Researcher: The target is a GIY-YIG domain-containing protein from Pseudomonadota.

Target sequence: MGAWPEPGQWCLYLIECANGAWYAGITNHLRRRYDAHASGRGARYTRANPPSRLVGWRPFADRASASRAEAAIKKLDRSRKLRFLELPENRGAPTGNPT

Starting minibinder: MGFYEFLEKLKADPKKKEFAERAERIVKRFERLLKHGKKEELEEEAIDDLSDLIFEHNKKQGKVSVLAYEAMVLALDEVFDNQ

Modeller: All structures and binding effects here come from computation rather than measurement.

Researcher: The first trial changes the binder's glutamate 70 to lysine and aspartate 81 to serine. What happens?

Modeller: These residues form salt bridges with the target's Arg68 and Arg63, respectively. Replacing both is predicted to diminish binding. Lys70 finds no stable partner, while Ser81 hydrogen-bonds to Arg63. Weaker attraction to the two arginines may be responsible, though the substitutions' effects cannot be separated.

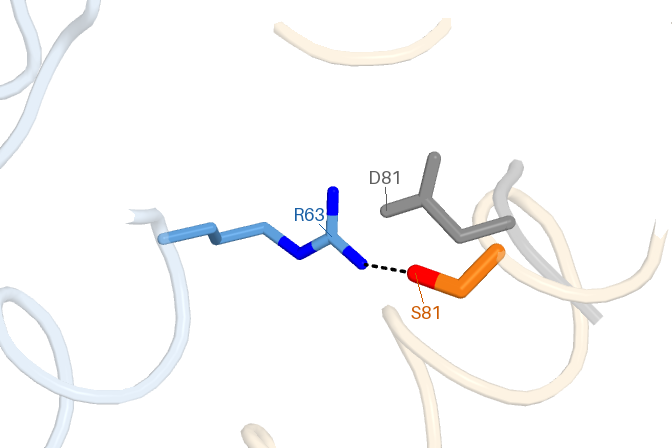
Aspartate 81 to serine near target Arg63, with the old side chain gray, the new one orange and the target blue. The close-ups each come from a single predicted structure, whose polar contacts are dashed; the text follows the consensus of the predictions, so the two can differ.

Researcher: What about glutamate 44 to arginine, in the binder's third helix?

Modeller: Glu44 hydrogen-bonds to target Thr27 and pairs with target Arg33. Predicted affinity is much lower with arginine, and no reliable bound arrangement emerges. Reversing the charge probably turns attraction to Arg33 into repulsion.

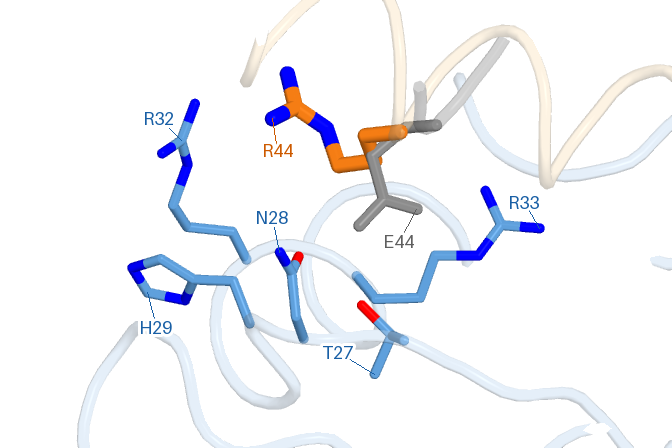
Glutamate 44 to arginine, beside target Thr27, Arg32 and Arg33.

Researcher: And methionine 72 to arginine with leucine 76 to glutamate, in the fourth helix?

Modeller: Met72 rests against target Ile26. Leu76 lies against target Arg63 and hydrogen-bonds to it through the backbone. The variant scores far below the parent sequence and cannot be placed with confidence. Putting two charges where nonpolar side chains were packed may be costly, but either substitution could dominate.

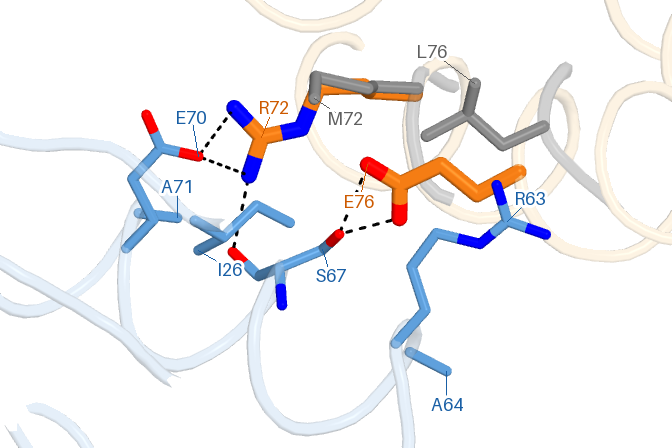
Methionine 72 to arginine and leucine 76 to glutamate, with target Ile26, Arg63, Ser67 and Glu70.

Researcher: Suppose the pair is methionine 72 to lysine and leucine 76 to aspartate.

Modeller: The same contacts with target Ile26 and Arg63 are at stake. This is predicted to diminish binding sharply, again leaving the complex uncertain. Both pairs replace Leu76 with an acid, hinting that its hydrophobic bulk matters, although neither isolates it.

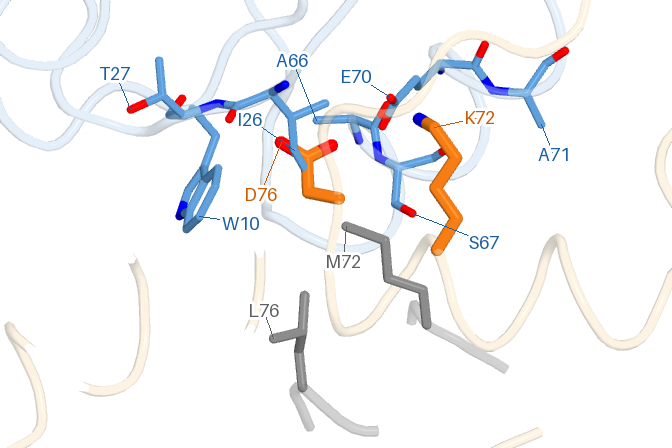
Leucine 76 to aspartate and methionine 72 to lysine, overlaid on the parent's pose near target Trp10, Ile26 and Glu70.

Researcher: How does the binder fare with glutamate 43 to phenylalanine and glutamate 44 to lysine?

Modeller: Glu43 leans on target Trp10 and forms a salt bridge with target Arg63, while Glu44 engages the target's Thr27 and Arg33. Predicted affinity is far lower. There is no dependable structure to inspect, but losing two acids that face arginines plausibly spoils the charge match.

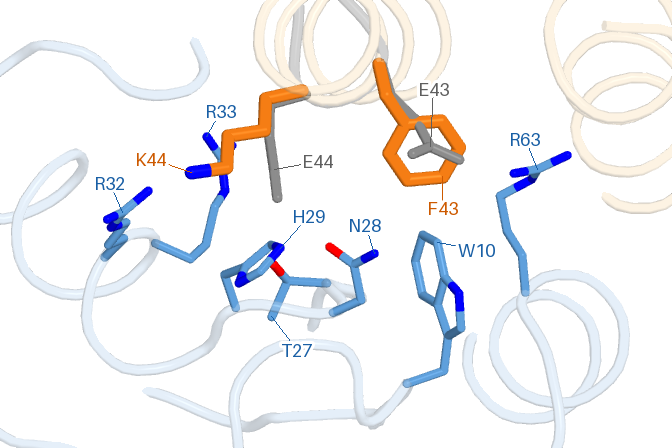
Glutamate 43 to phenylalanine and glutamate 44 to lysine, overlaid on the parent's pose near target Trp10, Arg33 and Arg63.

Researcher: What does phenylalanine 80 to tyrosine do?

Modeller: Phe80, in the binder's fourth helix, only grazes target Arg63. Tyrosine scores below the parent sequence, and the binder's placement becomes uncertain. So faint an original contact does not explain why an added hydroxyl matters.

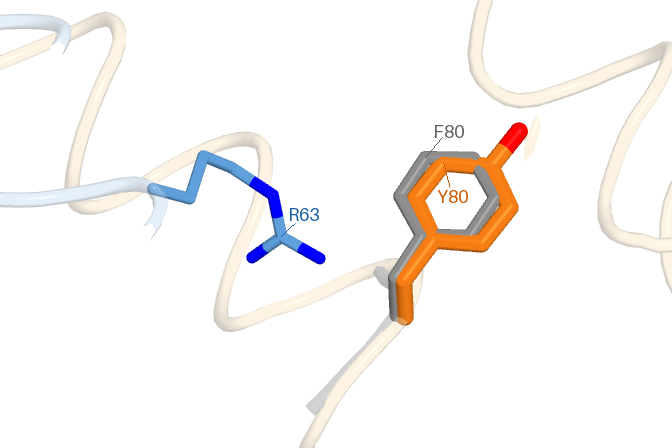
Phenylalanine 80 to tyrosine, beside target Arg63.

Researcher: And glutamate 40 to tyrosine, in the third helix?

Modeller: Glu40 makes marginal contact with target Arg32. The substitution is predicted to diminish binding. Tyr40 merely brushes the target's Asn28 and Arg32, so the ring may gain too little packing to replace the acid's longer-range attraction.

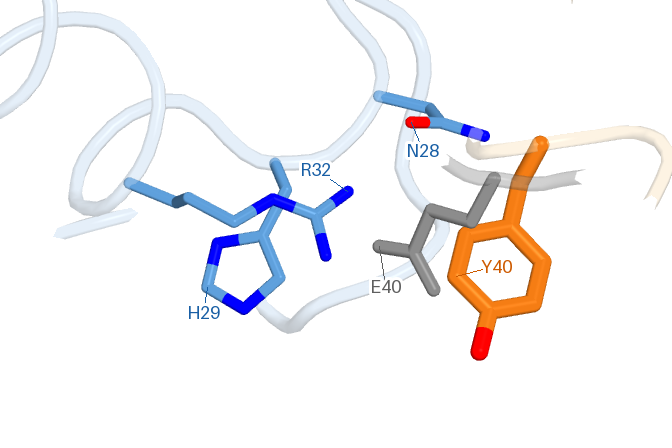
Glutamate 40 to tyrosine, with target Asn28, His29 and Arg32.

Researcher: What comes of tyrosine 69 to arginine?

Modeller: From the binder's fourth helix, Tyr69 lies across the target's Glu70, Ala71 and Lys74, and hydrogen-bonds to that lysine. Arginine scores far below the parent sequence, with no trustworthy bound model. It probably cannot reproduce the ring's packing, and it would bring positive charge close to Lys74.

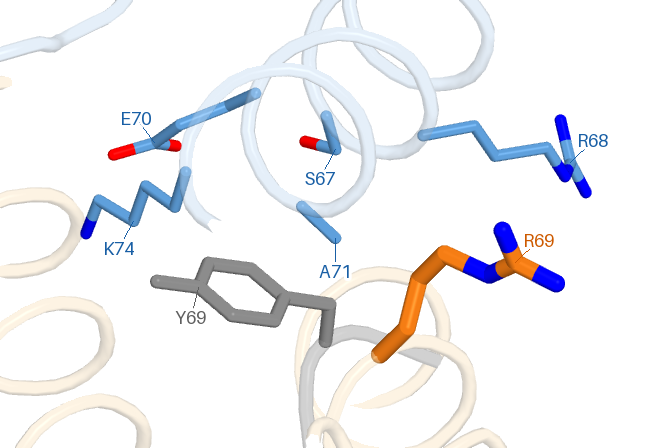
Tyrosine 69 to arginine, near target Glu70, Ala71 and Lys74.

Researcher: How about the binder's own glutamate 70 to aspartate?

Modeller: That glutamate pairs with target Arg68. Predicted affinity is essentially unchanged, and the parent sequence stays as it started. The shorter Asp70 holds no lasting contact, which suggests this salt bridge is dispensable, at least while the position remains acidic.

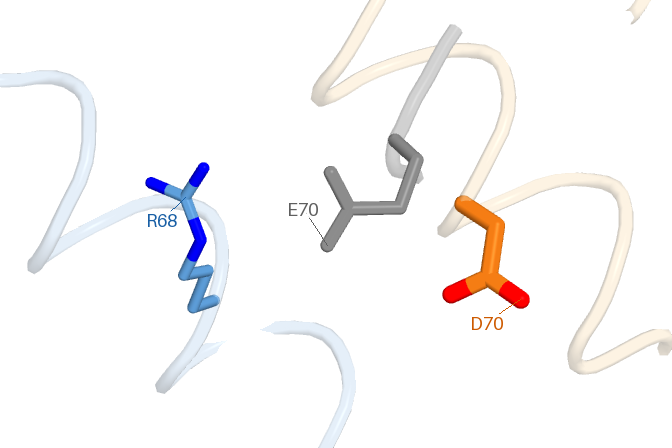
Glutamate 70 to aspartate, beside target Arg68.

Researcher: What happens with phenylalanine 55 to aspartate, in the third helix?

Modeller: Phe55 has no consistent contact with the target. Aspartate is predicted to boost binding greatly, and this variant becomes the parent sequence. Asp55 forms a salt bridge with target Lys74, while the one between binder Glu56 and target Arg44 disappears. The gain likely comes from replacing an unengaged ring with a charge that complements the lysine.

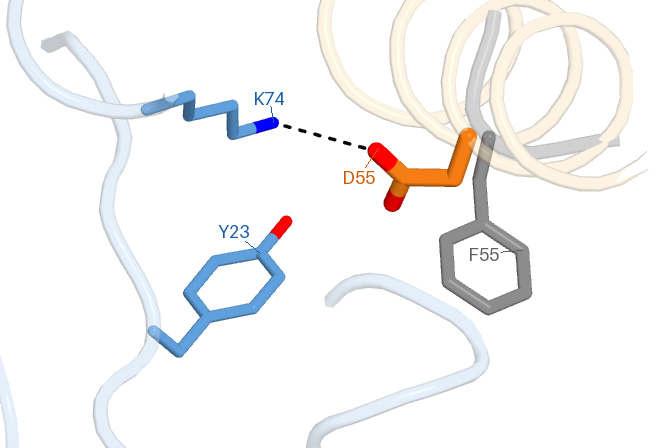
Phenylalanine 55 to aspartate, with target Tyr23 and Lys74.

Researcher: On that background, what does valine 64 to phenylalanine do?

Modeller: Val64 sits in a binder loop, against the target's Lys74 and Lys75. Predicted affinity is lower with phenylalanine. The ring meets target Ala71 and Lys75, and binder Asp48 gains contact with target Ala43, but the binder's Glu70 and Val73 both lose target Arg68. The extra bulk may shift how the fourth helix sits.

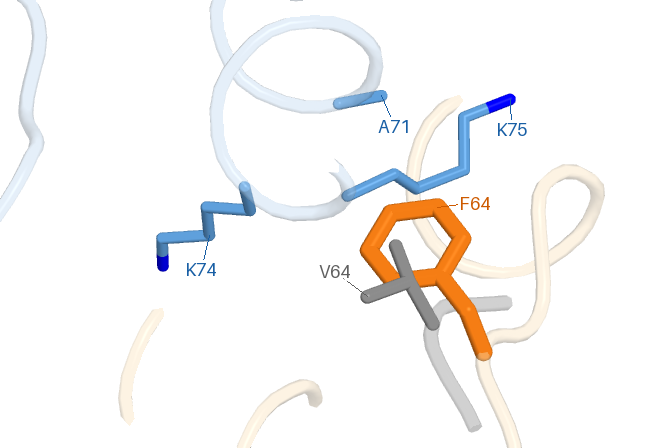
Valine 64 to phenylalanine, near target Ala71, Lys74 and Lys75.

Researcher: And glutamate 43 to asparagine together with glutamate 44 to tryptophan?

Modeller: Glu43 contacts target Trp10 and Arg63, and Glu44 contacts target Thr27 and Arg33. The pair scores far below the parent sequence. Asn43 has no steady partner, while Trp44 spreads over the target's Thr27, Asn28, His29 and Arg33. Binder Met72 picks up target Ile26, and binder Val73 leaves target Arg68. The added packing apparently cannot make up for two lost salt bridges.

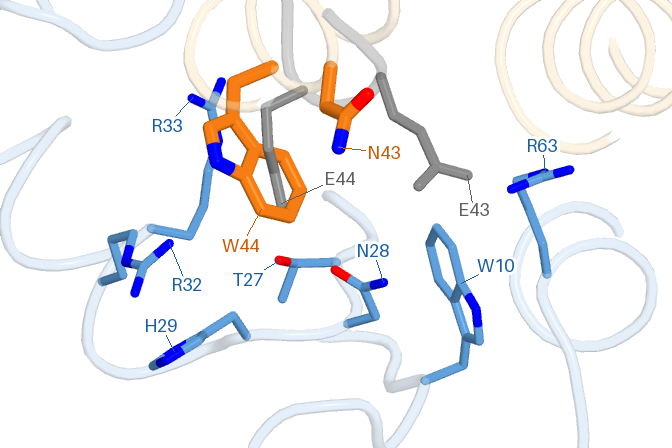
Glutamate 44 to tryptophan and glutamate 43 to asparagine, with target Trp10, Thr27, Arg33 and Arg63.

Researcher: What about aspartate 48 to histidine with phenylalanine 80 to tyrosine?

Modeller: Asp48, in the third helix, forms a salt bridge with target Arg33, and Phe80 skims target Arg63. Predicted affinity is much lower. His48 rests against target Arg33 and Gly42 and hydrogen-bonds to the target backbone at Arg41 and Gly42, while Tyr80 remains peripheral. The binder's Asp55 and Tyr69 gain hydrogen bonds to target Tyr23 and Ser67, respectively, and its Val73 loses target Arg68. The missing salt bridge may outweigh these gains, though Tyr80 is also unfavorable alone in the starting design.

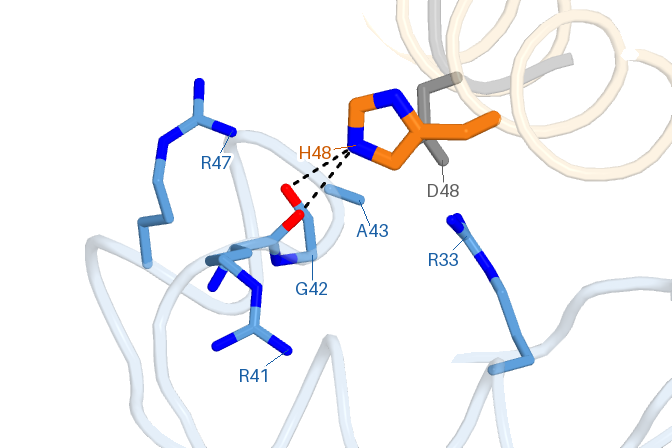
Aspartate 48 to histidine, near target Arg33, Arg41 and Gly42.

Researcher: How do glutamate 43 to lysine and methionine 72 to alanine fare?

Modeller: Glu43 engages target Trp10 and Arg63, whereas Met72 in this parent sequence only brushes target Ser67 and Glu70. The combination is predicted to diminish binding severely and yields no convincing complex. Repulsion between Lys43 and target Arg63 is plausible, but trimming the methionine could also contribute.

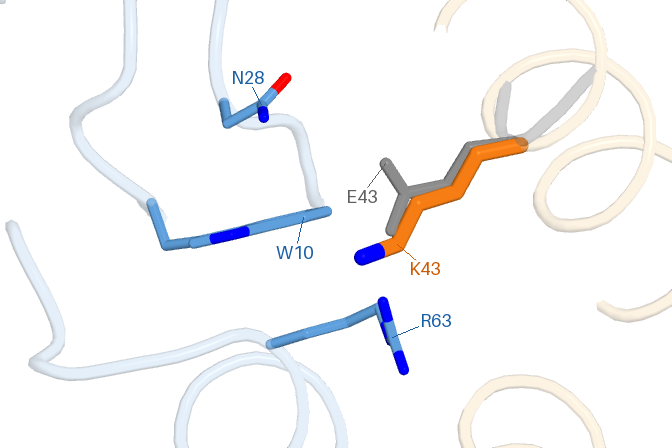
Glutamate 43 to lysine, overlaid on the parent's pose near target Trp10, Asn28 and Arg63.

Researcher: What comes of methionine 72 to arginine with aspartate 77 to serine?

Modeller: Met72 has those light contacts with target Ser67 and Glu70, and Asp77, on the same helix, pairs with target Arg63. The variant scores above the parent sequence, so both substitutions carry forward. Arg72 lies against target Ile26, hydrogen-bonds to target Ser67 and forms a salt bridge with target Glu70. Ser77 scarcely reaches Arg63, and binder Asp48 gains packing against target Gly42 and Ala43.

Arginine's long stem and charged tip seem to suit this mixed patch, though neither substitution is tested alone. Its presence here also points to Glu76 as the likelier problem in the earlier pairing.

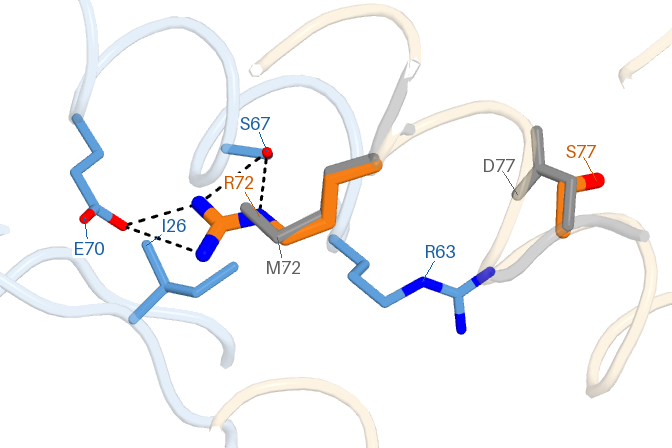
Methionine 72 to arginine and aspartate 77 to serine, with target Ile26, Arg63, Ser67 and Glu70.

Researcher: From there, what about isoleucine 47 to valine and phenylalanine 80 to tryptophan?

Modeller: Ile47, in the third helix, sits against target Trp10, and Phe80 hardly meets target Arg63. Predicted affinity is lower. Val47 touches target Trp10 and Ile26, while Trp80 stays marginal. The binder's Asp55 and Tyr69 gain hydrogen bonds to target Tyr23 and Ser67, but Asp55 also approaches the negative charge of target Glu70, and binder Asp48 loses target Gly42 and Ala43. Those last two shifts may explain the decline, which cannot be assigned to either substitution.

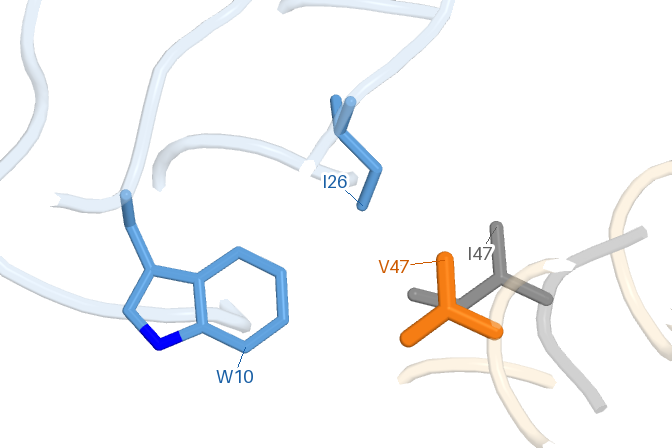
Isoleucine 47 to valine, beside target Trp10 and Ile26.

Researcher: And aspartate 52 to glycine with arginine 72 to lysine?

Modeller: Asp52, in the third helix, nestles against target Ala43 and Arg44 and hydrogen-bonds to the latter's backbone. Arg72 links the target's Ile26, Ser67 and Glu70. This trial scores far below the parent sequence. Gly52 makes no stable contact, Lys72 keeps only the salt bridge, and binder Asp48 loses target Gly42. Both positions give up packing and hydrogen bonding, which probably accounts for the drop, and glycine may also loosen the helix.

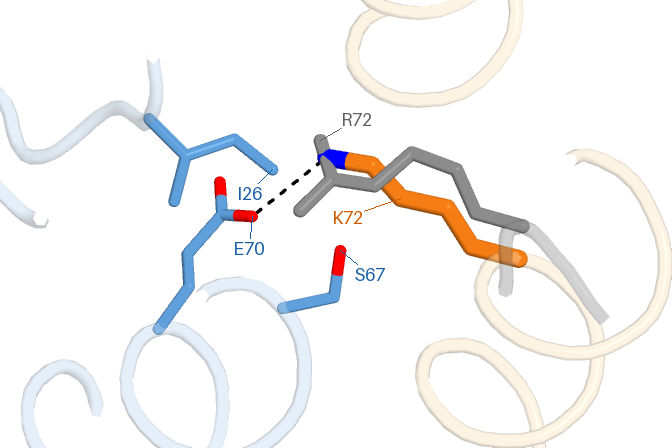
Arginine 72 to lysine, with target Ile26, Ser67 and Glu70.

Researcher: What if arginine 72 to lysine comes with glutamate 44 to aspartate?

Modeller: Glu44 now pairs with target Arg32, and Arg72 has the same partners as before. These substitutions are predicted to diminish binding. Asp44 retains the salt bridge and leans on target Arg33, while Lys72 again holds only target Glu70. Charge alone may therefore be insufficient at position 72, although the shorter acid could share the blame.

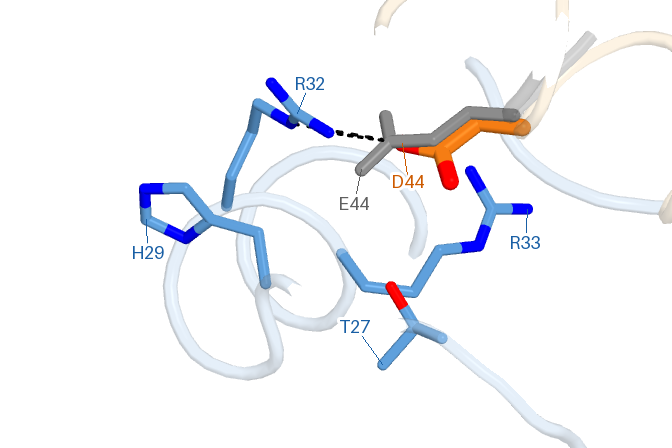
Glutamate 44 to aspartate, near target Thr27, Arg32 and Arg33.

Researcher: Which design is best overall?

Modeller: The one carrying phenylalanine 55 to aspartate, methionine 72 to arginine and aspartate 77 to serine. Its predicted affinity is far higher than the starting design's, and its interface is modelled with confidence.

Final sequence: MGFYEFLEKLKADPKKKEFAERAERIVKRFERLLKHGKKEELEEEAIDDLSDLIDEHNKKQGKVSVLAYEARVLALSEVFDNQ

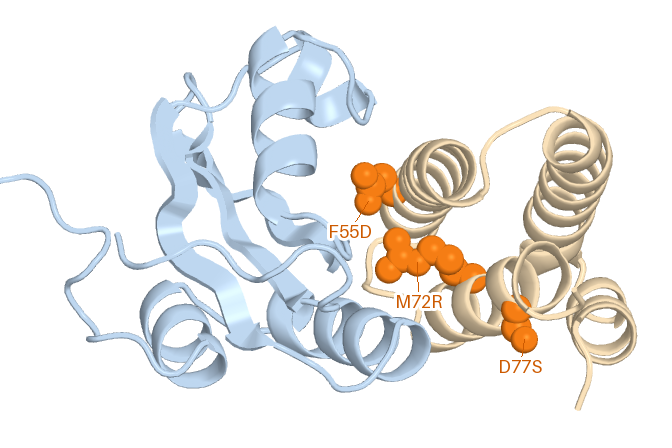
The final complex, with the target pale blue, the binder pale orange and side chains that differ from the start as orange spheres.

Researcher: What does this target want from a binder?

Modeller: The predictions favor an acidic third helix facing the target's basic residues. The binder's Glu43, Glu44, Asp48 and Asp55 pair with the target's Arg63, Arg32, Arg33 and Lys74, respectively, and binder Asp52 meets the target backbone at Arg44. Single substitutions give the clearest support for acids at positions 44 and 55.

They also favor well-fitted packing: compact Val64 against target Lys74 and Lys75, aromatic Tyr69 across target Glu70 and Ala71, and probably nonpolar Ile47 and Leu76 against target Trp10 and Arg63. At binder position 72, arginine appears to suit the surface by combining packing, a hydrogen bond and a salt bridge. The salt bridges from binder positions 70 and 77 seem less necessary.

The predictions argue against reversing the third helix's interface charges or trading its acids for rings, even when contacts are added. They also disfavor phenylalanine at 64, arginine at 69, larger rings at 80 and, on evidence from paired substitutions only, acids at 76, glycine at 52 and lysine at 72.